Designing a minibinder for a bacterial GCN5-related N-acetyltransferase

The target is a bacterial GCN5-related N-acetyltransferase, from a family of enzymes that transfer acetyl groups from acetyl-CoA.

Target sequence: MILETERLFLREMTPEDADALALVLSDPESMKFYPHPFSREEVENWIKWNQGNYEKYGFGLWAVCLKESGEMIGDCGITMQQVENDFFPEIGYHLRKEFRGEGYATEAAKACAEFAKTRGMKKIISYMKSDNLPSRHVAERNGMKFAKAFTKTVMGKVVEDEVLYMKDL

The starting binder has 81 residues: MSQAEMELLYLVNVADQLYPLMTEDEQREFAEILREYRDARRAGDLDEADLAFRNGRLRSIIASVFERNPGLDPSFISRRR

Co-folded model of the target and the binder:
């Protein structure tokens, strides 16, 4: 167990989590803002990638589990993102659709923000397509403020129609 | 955490995803950079100049991989999109 909230605990992913993660990462509706839903191989690689991040840095995206049942309902955690010439931690999450609307995403994201603060991070961000209103609402509920419309660049490749939310920690 | 350290963590994430496309020399250099960072972090001895130098080494590896692979789309790196 890495983080604990009122209703949730966050733990490191294991290979046994592939089935539960596929319920969100391989679901076309849940992944509609992504180029495609994850294949089984991509889910397994996601787990391995996060396991590597825990070892290298002490953070990544964690399994989000209900305290009451131990059931994994998605993932949430921290990655580093480039915005123009600066770098910021981003809080990201993916919840199974059955568990949306209960405040779980906000609860997990708040715990991750507190973790970021203890690691000496001064700001956190979220970015999403401008029409992704549910994600914008989660950012706002997390106390983040709209900063700007921006074009994200990843190694010289432009991604359009993004909005940036930011919060001081 | 400094901008140099946050950049390093970002570049390592990028490099990790490109690892299968690296040469053996690039893979060895990447592994050495990770070991240096981990040792310095564990020792509580993160020097800004050392971090900046490691970032330059990482950028060089990443640039070489993209140069050899001009069709590669880097936008997947931060969100698996």
């Amino acid at each position: 167990m890495i983080l604990e909230t009122e209703r949730l605990f966050l733990r490191e992913m294991t290979p046994e989590d592939a089935d539960a993660l596929a319920l969100v990462l391989s679901d076309p509706e849940s992944m509609k803002f992504y180029p495609h839903p994850f294949s089984r191989e991509e889910v397994e690689n996601w787990i391995k990638w996060n396991q590597g991040n825990y070892e290298k840095y002490g953070f990544g995206l964690w399994a989000v589990c209900l305290k009451e049942s131990g059931e994994m309902i998605g993932d949430c955690g921290i990655t580093m993102q480039q915005v123009e010439n600066d770098f910021f931690p981003e809080i990201g999450y993916h919840l199974r659709k059955e568990f949306r609307g209960e405040g779980y995403a906000t609860e997990a994201a708040k715990a991750c923000a507190e973790f970021a603060k203890t690691r000496g991070m001064k700001k956190i961000i979220s970015y999403m397509k401008s029409d992704n209103l549910p994600s914008r609402h989660v950012a706002e509920r997390n106390g983040m403020k709209f900063a700007k419309a921006f074009t994200k660049t990843v190694m010289g490749k432009v991604v359009e129609d993004e909005v940036l939310y930011m919060k001081d920690l | 955490m400094s901008q140099a350290e946050m950049e390093l963590l970002y570049l390592v994430n990028v490099a990790d995803q490109l690892y299968p496309l690296m040469t053996e020399d690039e893979q060895r250099e990447f592994a050495e950079i990770l070991r240096e960072y981990r040792d310095a972090r564990r020792a509580g001895d993160l020097d800004e100049a050392d971090l900046a130098f490691r970032n330059g080494r990482l950028r060089s590896i990443i640039a070489s991989v993209f140069e050899r692979n001009p069709g590669l789309d880097p936008s997947f790196i931060s969100r698996r999109r």

The site spans a target helix carrying W49, K56 and Y57, strands carrying M80, F87, E90 and Y127, and a stretch from V154 to V159. The binder's first two helices face the target helix and the surface around M80, its third and fourth meet the V154 stretch, and its tail reaches toward E90.

All structures and binding changes here are computed by a structure prediction model, not measured. Each design mutates the parent, meaning the best binder so far, and is compared with it.

Is L8F/S75R an improvement over the starting binder? Prediction: Yes, a large one. Binder position 8, in helix 1, makes no lasting contact as leucine or phenylalanine. Position 75, in helix 4, rests against target V159 before and after. Elsewhere, binder F66 gains target K157 and binder P74 gains target V159, so that region may be better seated, but neither mutation can be credited alone. This design becomes the parent.

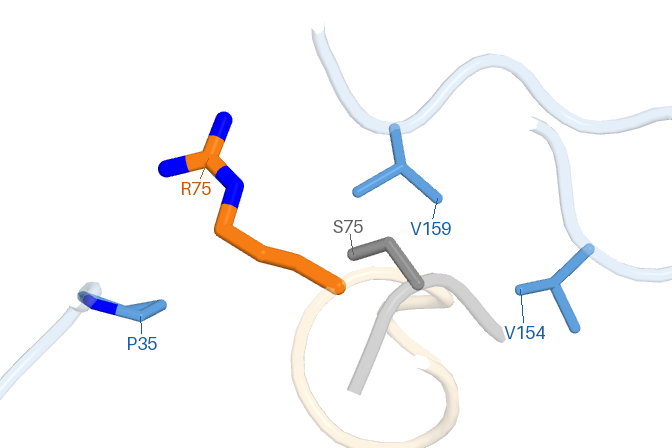
S75R beside target P35, V154 and V159, with the old side chain gray, the new one orange and target residues blue. These views use one predicted model apiece and draw its polar contacts as dashes; a bond that most other predictions lack is treated as absent in the text.

Should R75S/S78L be avoided? Prediction: Not necessarily; it is neutral. Back as serine, binder position 75 only grazes target V159 and P35. Leucine at 78, also in helix 4, keeps the contact with target V159 and adds K152 and V154, while binder F76 loses target P35 and H36. Gains and losses may cancel. The parent stays.

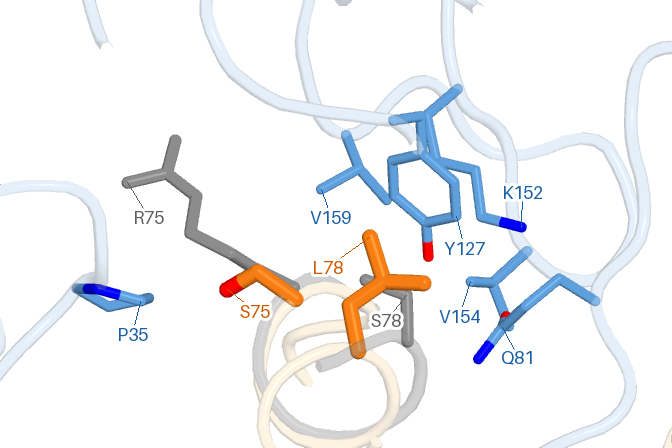
R75S/S78L near target P35, K152, V154 and V159.

Is R80P/R81H better than the parent, worse, or the same? Prediction: Much worse. In the parent's tail, R80 lies against target Y34 and F38, and R81 brushes target E42 and W46. The variant cannot be placed reliably, so its contacts are unknown. Losing both arginines or stiffening the tail with proline could be responsible.

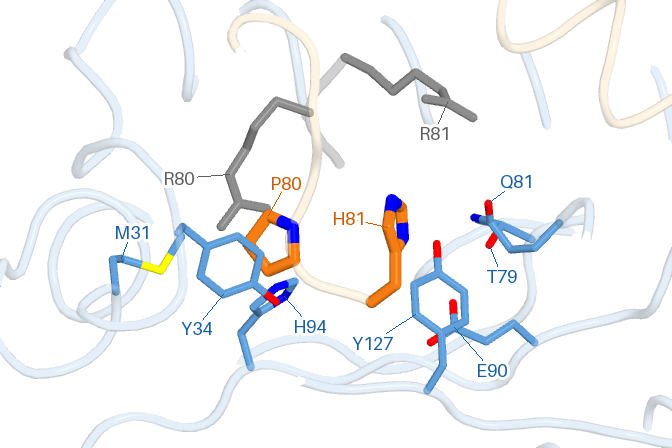
R80P/R81H overlaid on the parent's pose, near target Y34, E90, H94 and Y127.

Does Y10R/F76L make binding stronger or weaker? Prediction: Much weaker. Binder Y10, in helix 1, covers target M80, Q81, Q82 and F87, and arginine keeps only F87. Binder F76, in helix 4, rests on target P35 and H36, which leucine does not hold. The binder shifts, and its M6 loses target M80. Either lost ring could account for the drop.

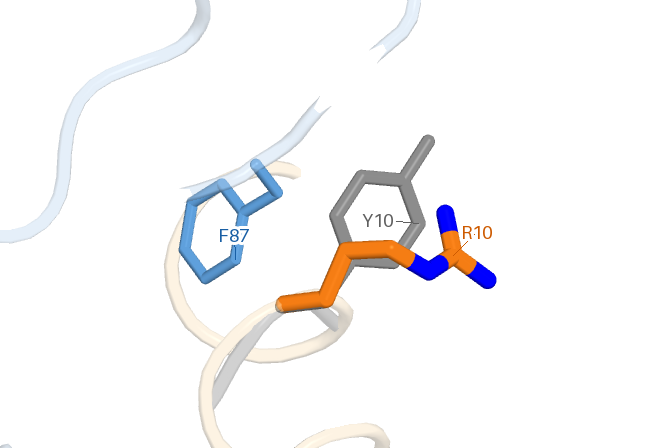
Y10R beside target F87, with the parent overlaid on the new pose.

What happens to binding with Y10D/P70D? Prediction: It decreases. The binder takes a different pose, in which D10 forms a salt bridge with target K123, away from the patch that tyrosine covered. Binder loop position 70 trades a faint touch on target K157 for faint ones on W49 and Y57. A short, charged side chain probably suits the M80 and F87 surface poorly, though P70D may contribute.

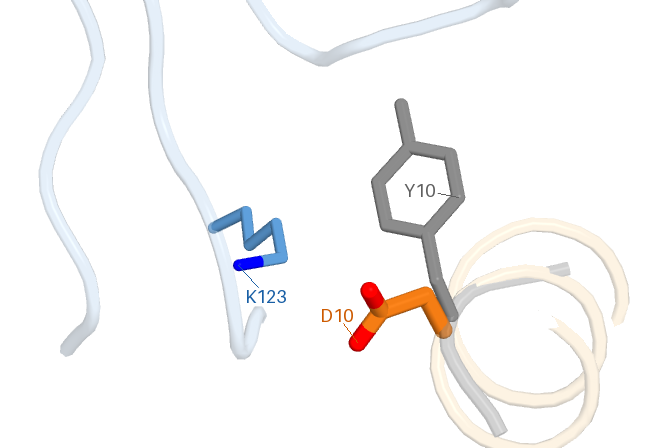
Y10D beside target K123, with the parent overlaid on the new pose.

Does R79G improve on the parent? Prediction: Yes, it does. In the binder's tail, R79 lies against target Y127 and pairs with target E162. Glycine gives up both and makes a backbone hydrogen bond to target Q81. Binder R80 now reaches target Q81 and Y127 and forms a salt bridge with E90. Glycine's flexibility plausibly lets its neighbor settle there. This design becomes the parent.

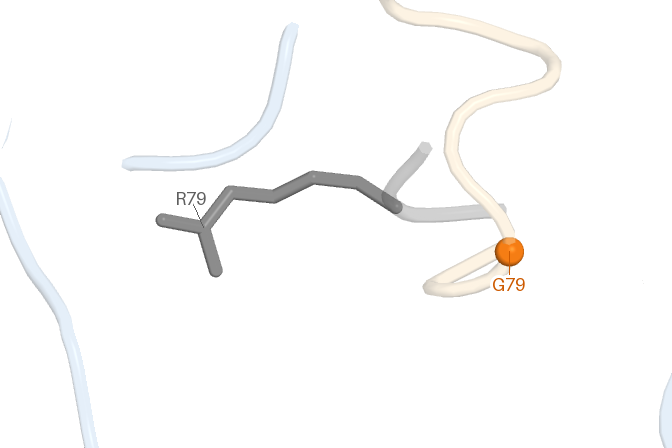
R79G, with no target residue close enough to be drawn.

Should R80P be avoided? Prediction: Yes, in this parent binding drops sharply. The mutation removes the binder arginine that pairs with target E90 and touches Q81 and Y127, and no dependable pose emerges. Proline has no charge and restricts the backbone, and this arrangement of the tail may be sensitive to either change.

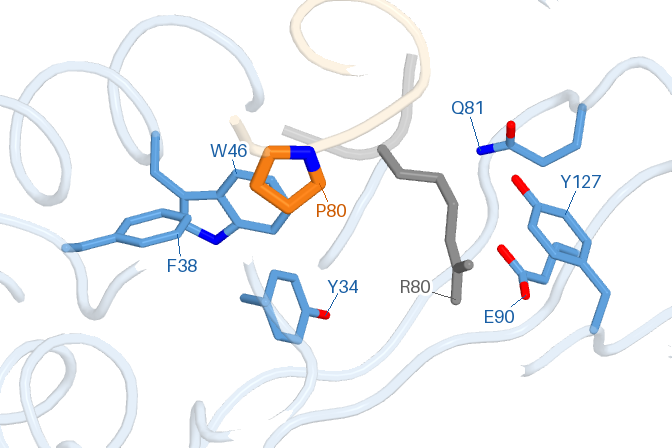
R80P overlaid on the parent's pose, near target Q81, E90 and Y127.

How does E7K/F76L compare with the parent? Prediction: Much worse. Binder position 7, in helix 1, touches target F87 with either charge. Leucine at binder position 76 again fails to hold target P35 and H36. F76L has now appeared in two large setbacks, which suggests the ring matters, although the charge reversal could also hurt.

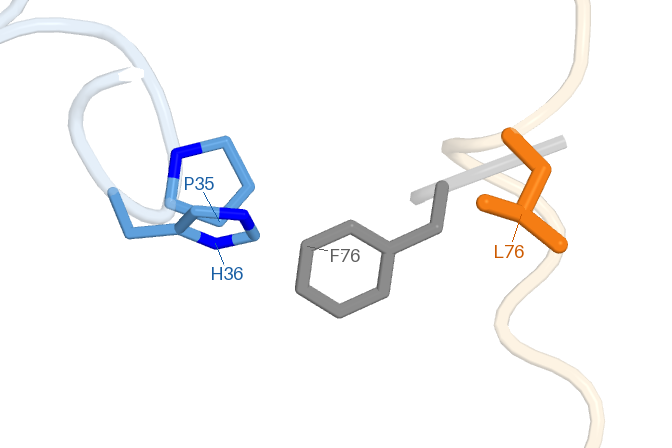
F76L beside target P35 and H36.

Is binding stronger or weaker with R81H? Prediction: Weaker. The binder's last residue moves from target W46 to Y34 and F38, and binder N13 loses its hydrogen bond to target Y57. Arginine's long, charged side chain may suit tryptophan better in this pose, but the contacts do not settle the cause.

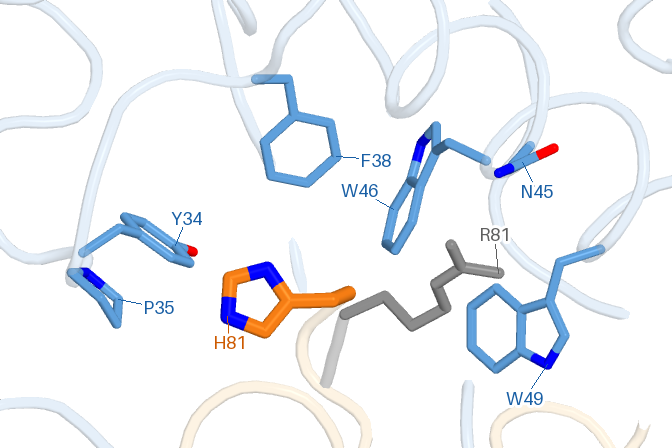
R81H near target Y34, F38 and W46.

If R41Y/G79L is introduced, what happens to binding? Prediction: It decreases. Binder R41, in helix 2, lies against target Y57 and hydrogen bonds to the backbone of K56 and Y57. Tyrosine removes a like charge near target R119 but loses those contacts. Binder L79 only skims target W46, and binder R80 loses target Q81 and its salt bridge with E90. Either mutation could be costly, so the parent stays.

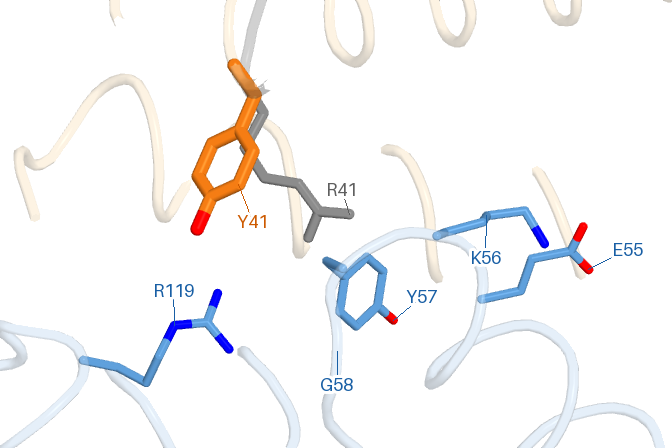
R41Y near target K56, Y57 and R119.

Is N13M an improvement over the parent? Prediction: No, it is on par. Binder N13, in helix 1, touches target W49 and hydrogen bonds to Y57. Methionine makes a backbone hydrogen bond to W49 and spreads across target W49, N53, Y57, T79 and M80. This largely nonpolar pocket should suit it, but losses elsewhere, including binder F76 against target P35, may offset that. The mutation is not kept.

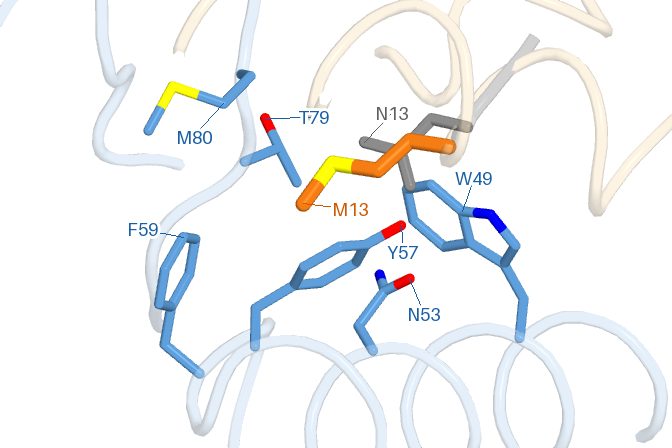
N13M among target W49, N53, Y57, T79 and M80.

Should L9I/N13M be avoided? Prediction: No, it boosts binding greatly. Binder I9, a helical turn from position 13, meets target Y57, F59 and M80 just as leucine does. M13 fills the same pocket as before, binder Q17 gains target W49, and binder Y37 gains target Y57. Since N13M alone is neutral, L9I makes the difference, by itself or together with methionine. Its branched shape may fit better beside M13. This design becomes the parent.

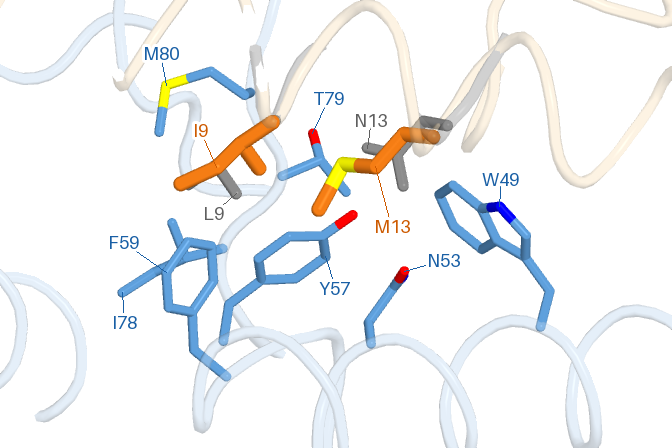
L9I/N13M among target W49, Y57, F59 and M80.

Is Y10N/R81L better, worse, or the same? Prediction: Much worse. Binder Y10 loses the ring that covers target M80 and F87. Binder R81, which in this parent pairs with target E90 and hydrogen bonds to the backbone of Y127, loses its charge. The model finds no trustworthy placement. Every replacement of Y10 so far accompanies a decline, though always alongside another mutation.

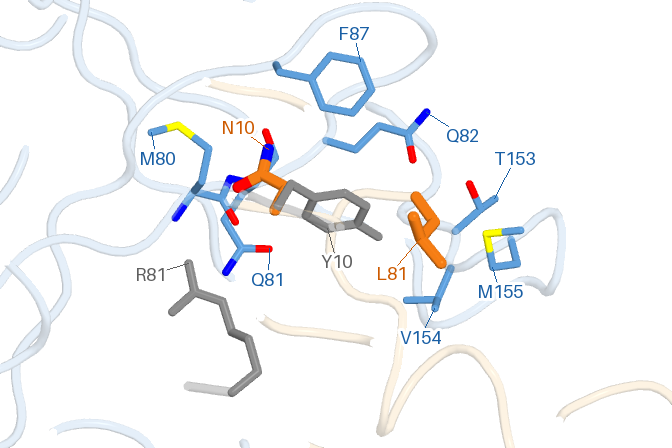
Y10N/R81L overlaid on the parent's pose, with target M80, Q81, Q82 and F87.

Stronger or weaker: which describes binding with R38L? Prediction: Neither; it is about equal. Binder R38, in helix 2, has no persistent partner in this parent, and leucine just brushes target K56. Little seems to be at stake here, and the parent stays.

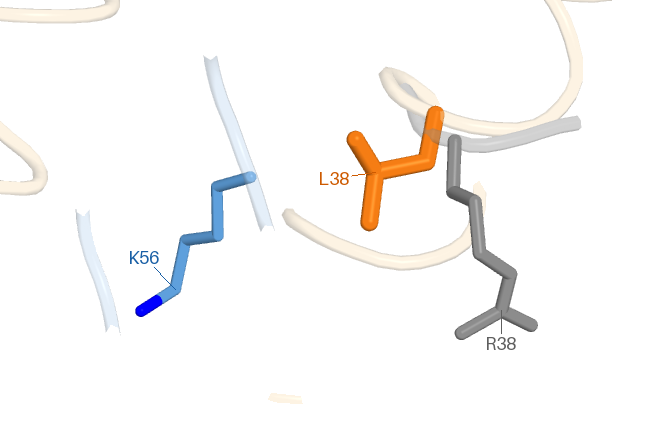
R38L beside target K56.

What does R81H do to binding in the current parent? Prediction: Binding stays put. Binder position 81 gives up target E90 and Y127, but histidine rests against target Y34 and H94 and makes a backbone hydrogen bond to Y34. These contacts may compensate. The same mutation hurts in the earlier parent, so its effect seems to depend on how the tail lies. It is not kept.

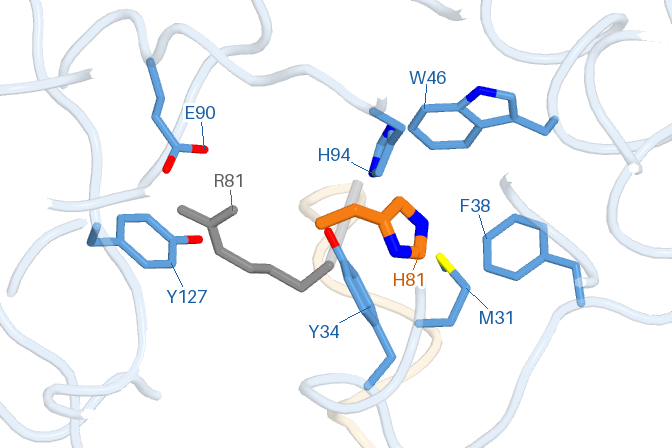
R81H near target Y34, E90, H94 and Y127.

Does Y19E improve on the parent? Prediction: No, it is on par. Neither side chain at this position in binder helix 1 engages the target consistently, which probably explains why so large a chemical change matters little. The parent stays.

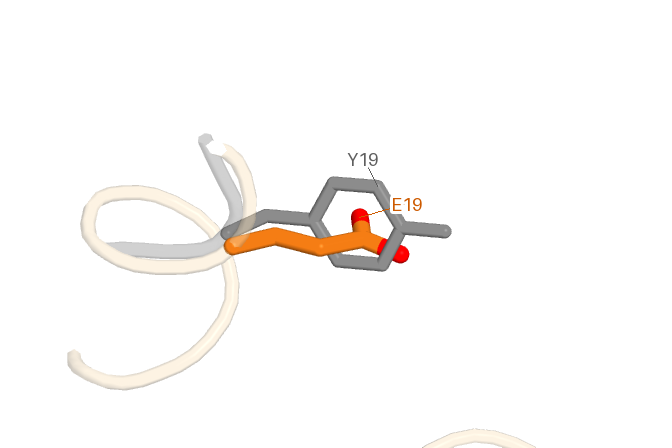
Y19E, with no target residue near enough to be drawn.

Should S78T/R80P be avoided? Prediction: Not necessarily; it is neutral. Binder position 78 lightly touches target Q81, K152 and V154 either way. Binder P80 loses the salt bridge to target E90 but nestles among target Y34, F38, W46 and H94, rings that can suit proline. The contrast with the earlier R80P result could come from S78T or from the changed parent, in which R81 also pairs with target E90. Neither mutation is kept.

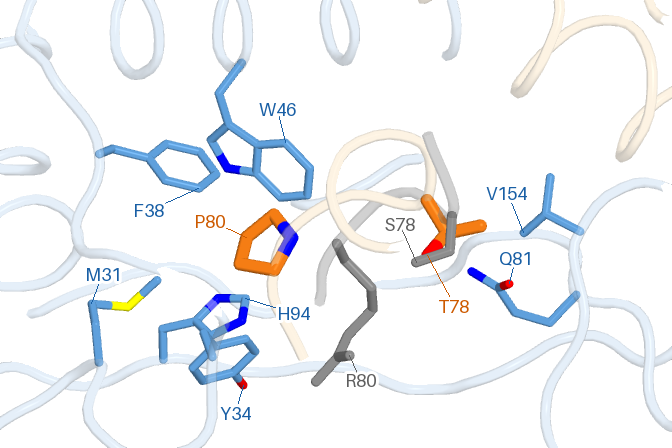
S78T/R80P near target Y34, F38, W46, H94 and V154.

Is V14I better than the parent, worse, or the same? Prediction: The same. In binder helix 1, both side chains only graze target V154, and binder Q17 loses target W49. The extra carbon appears to add no useful contact, so the parent stays.

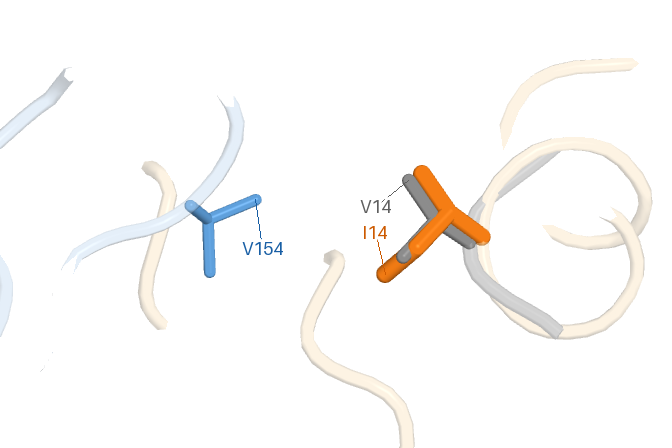
V14I beside target V154.

The best design overall is the one that adds L9I/N13M, giving L8F/L9I/N13M/S75R/R79G relative to the start. It is predicted to bind far better than the starting binder, with a confidently modelled interface.

Final sequence: MSQAEMEFIYLVMVADQLYPLMTEDEQREFAEILREYRDARRAGDLDEADLAFRNGRLRSIIASVFERNPGLDPRFISGRR

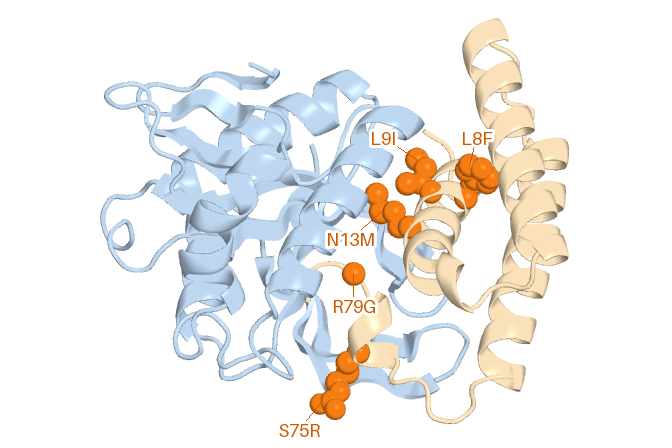
The final complex, with the target pale blue, the binder pale orange and the side chains that differ from the start as orange spheres.

The predictions favor a largely nonpolar face on binder helix 1. That means isoleucine at 9 paired with methionine at 13, against target W49, Y57, F59 and M80, and tyrosine at 10 over target M80 and F87. Along the edge, binder D16 pairs with target K56, an untested contact, and binder R41 hydrogen bonds to the target backbone at K56 and Y57. Binder I62, F66, P74 and R75 together cover the target's V154 to V159 stretch. The favored designs also retain F8 and F76, though neither is tested alone.

In the binder's tail, the predictions favor flexible glycine at 79, followed by arginines that can reach target E90 and Y127. Proline at 80 and histidine at 81 are tolerated in some settings and harmful in others, with no predicted gain. Charged or small polar residues at binder position 10, leucine at 76 and the R41Y/G79L pair are best avoided, with the caution that this evidence comes from double mutations. The substitutions tried at binder positions 14, 19 and 38, which have little contact with the target, leave predicted binding about the same.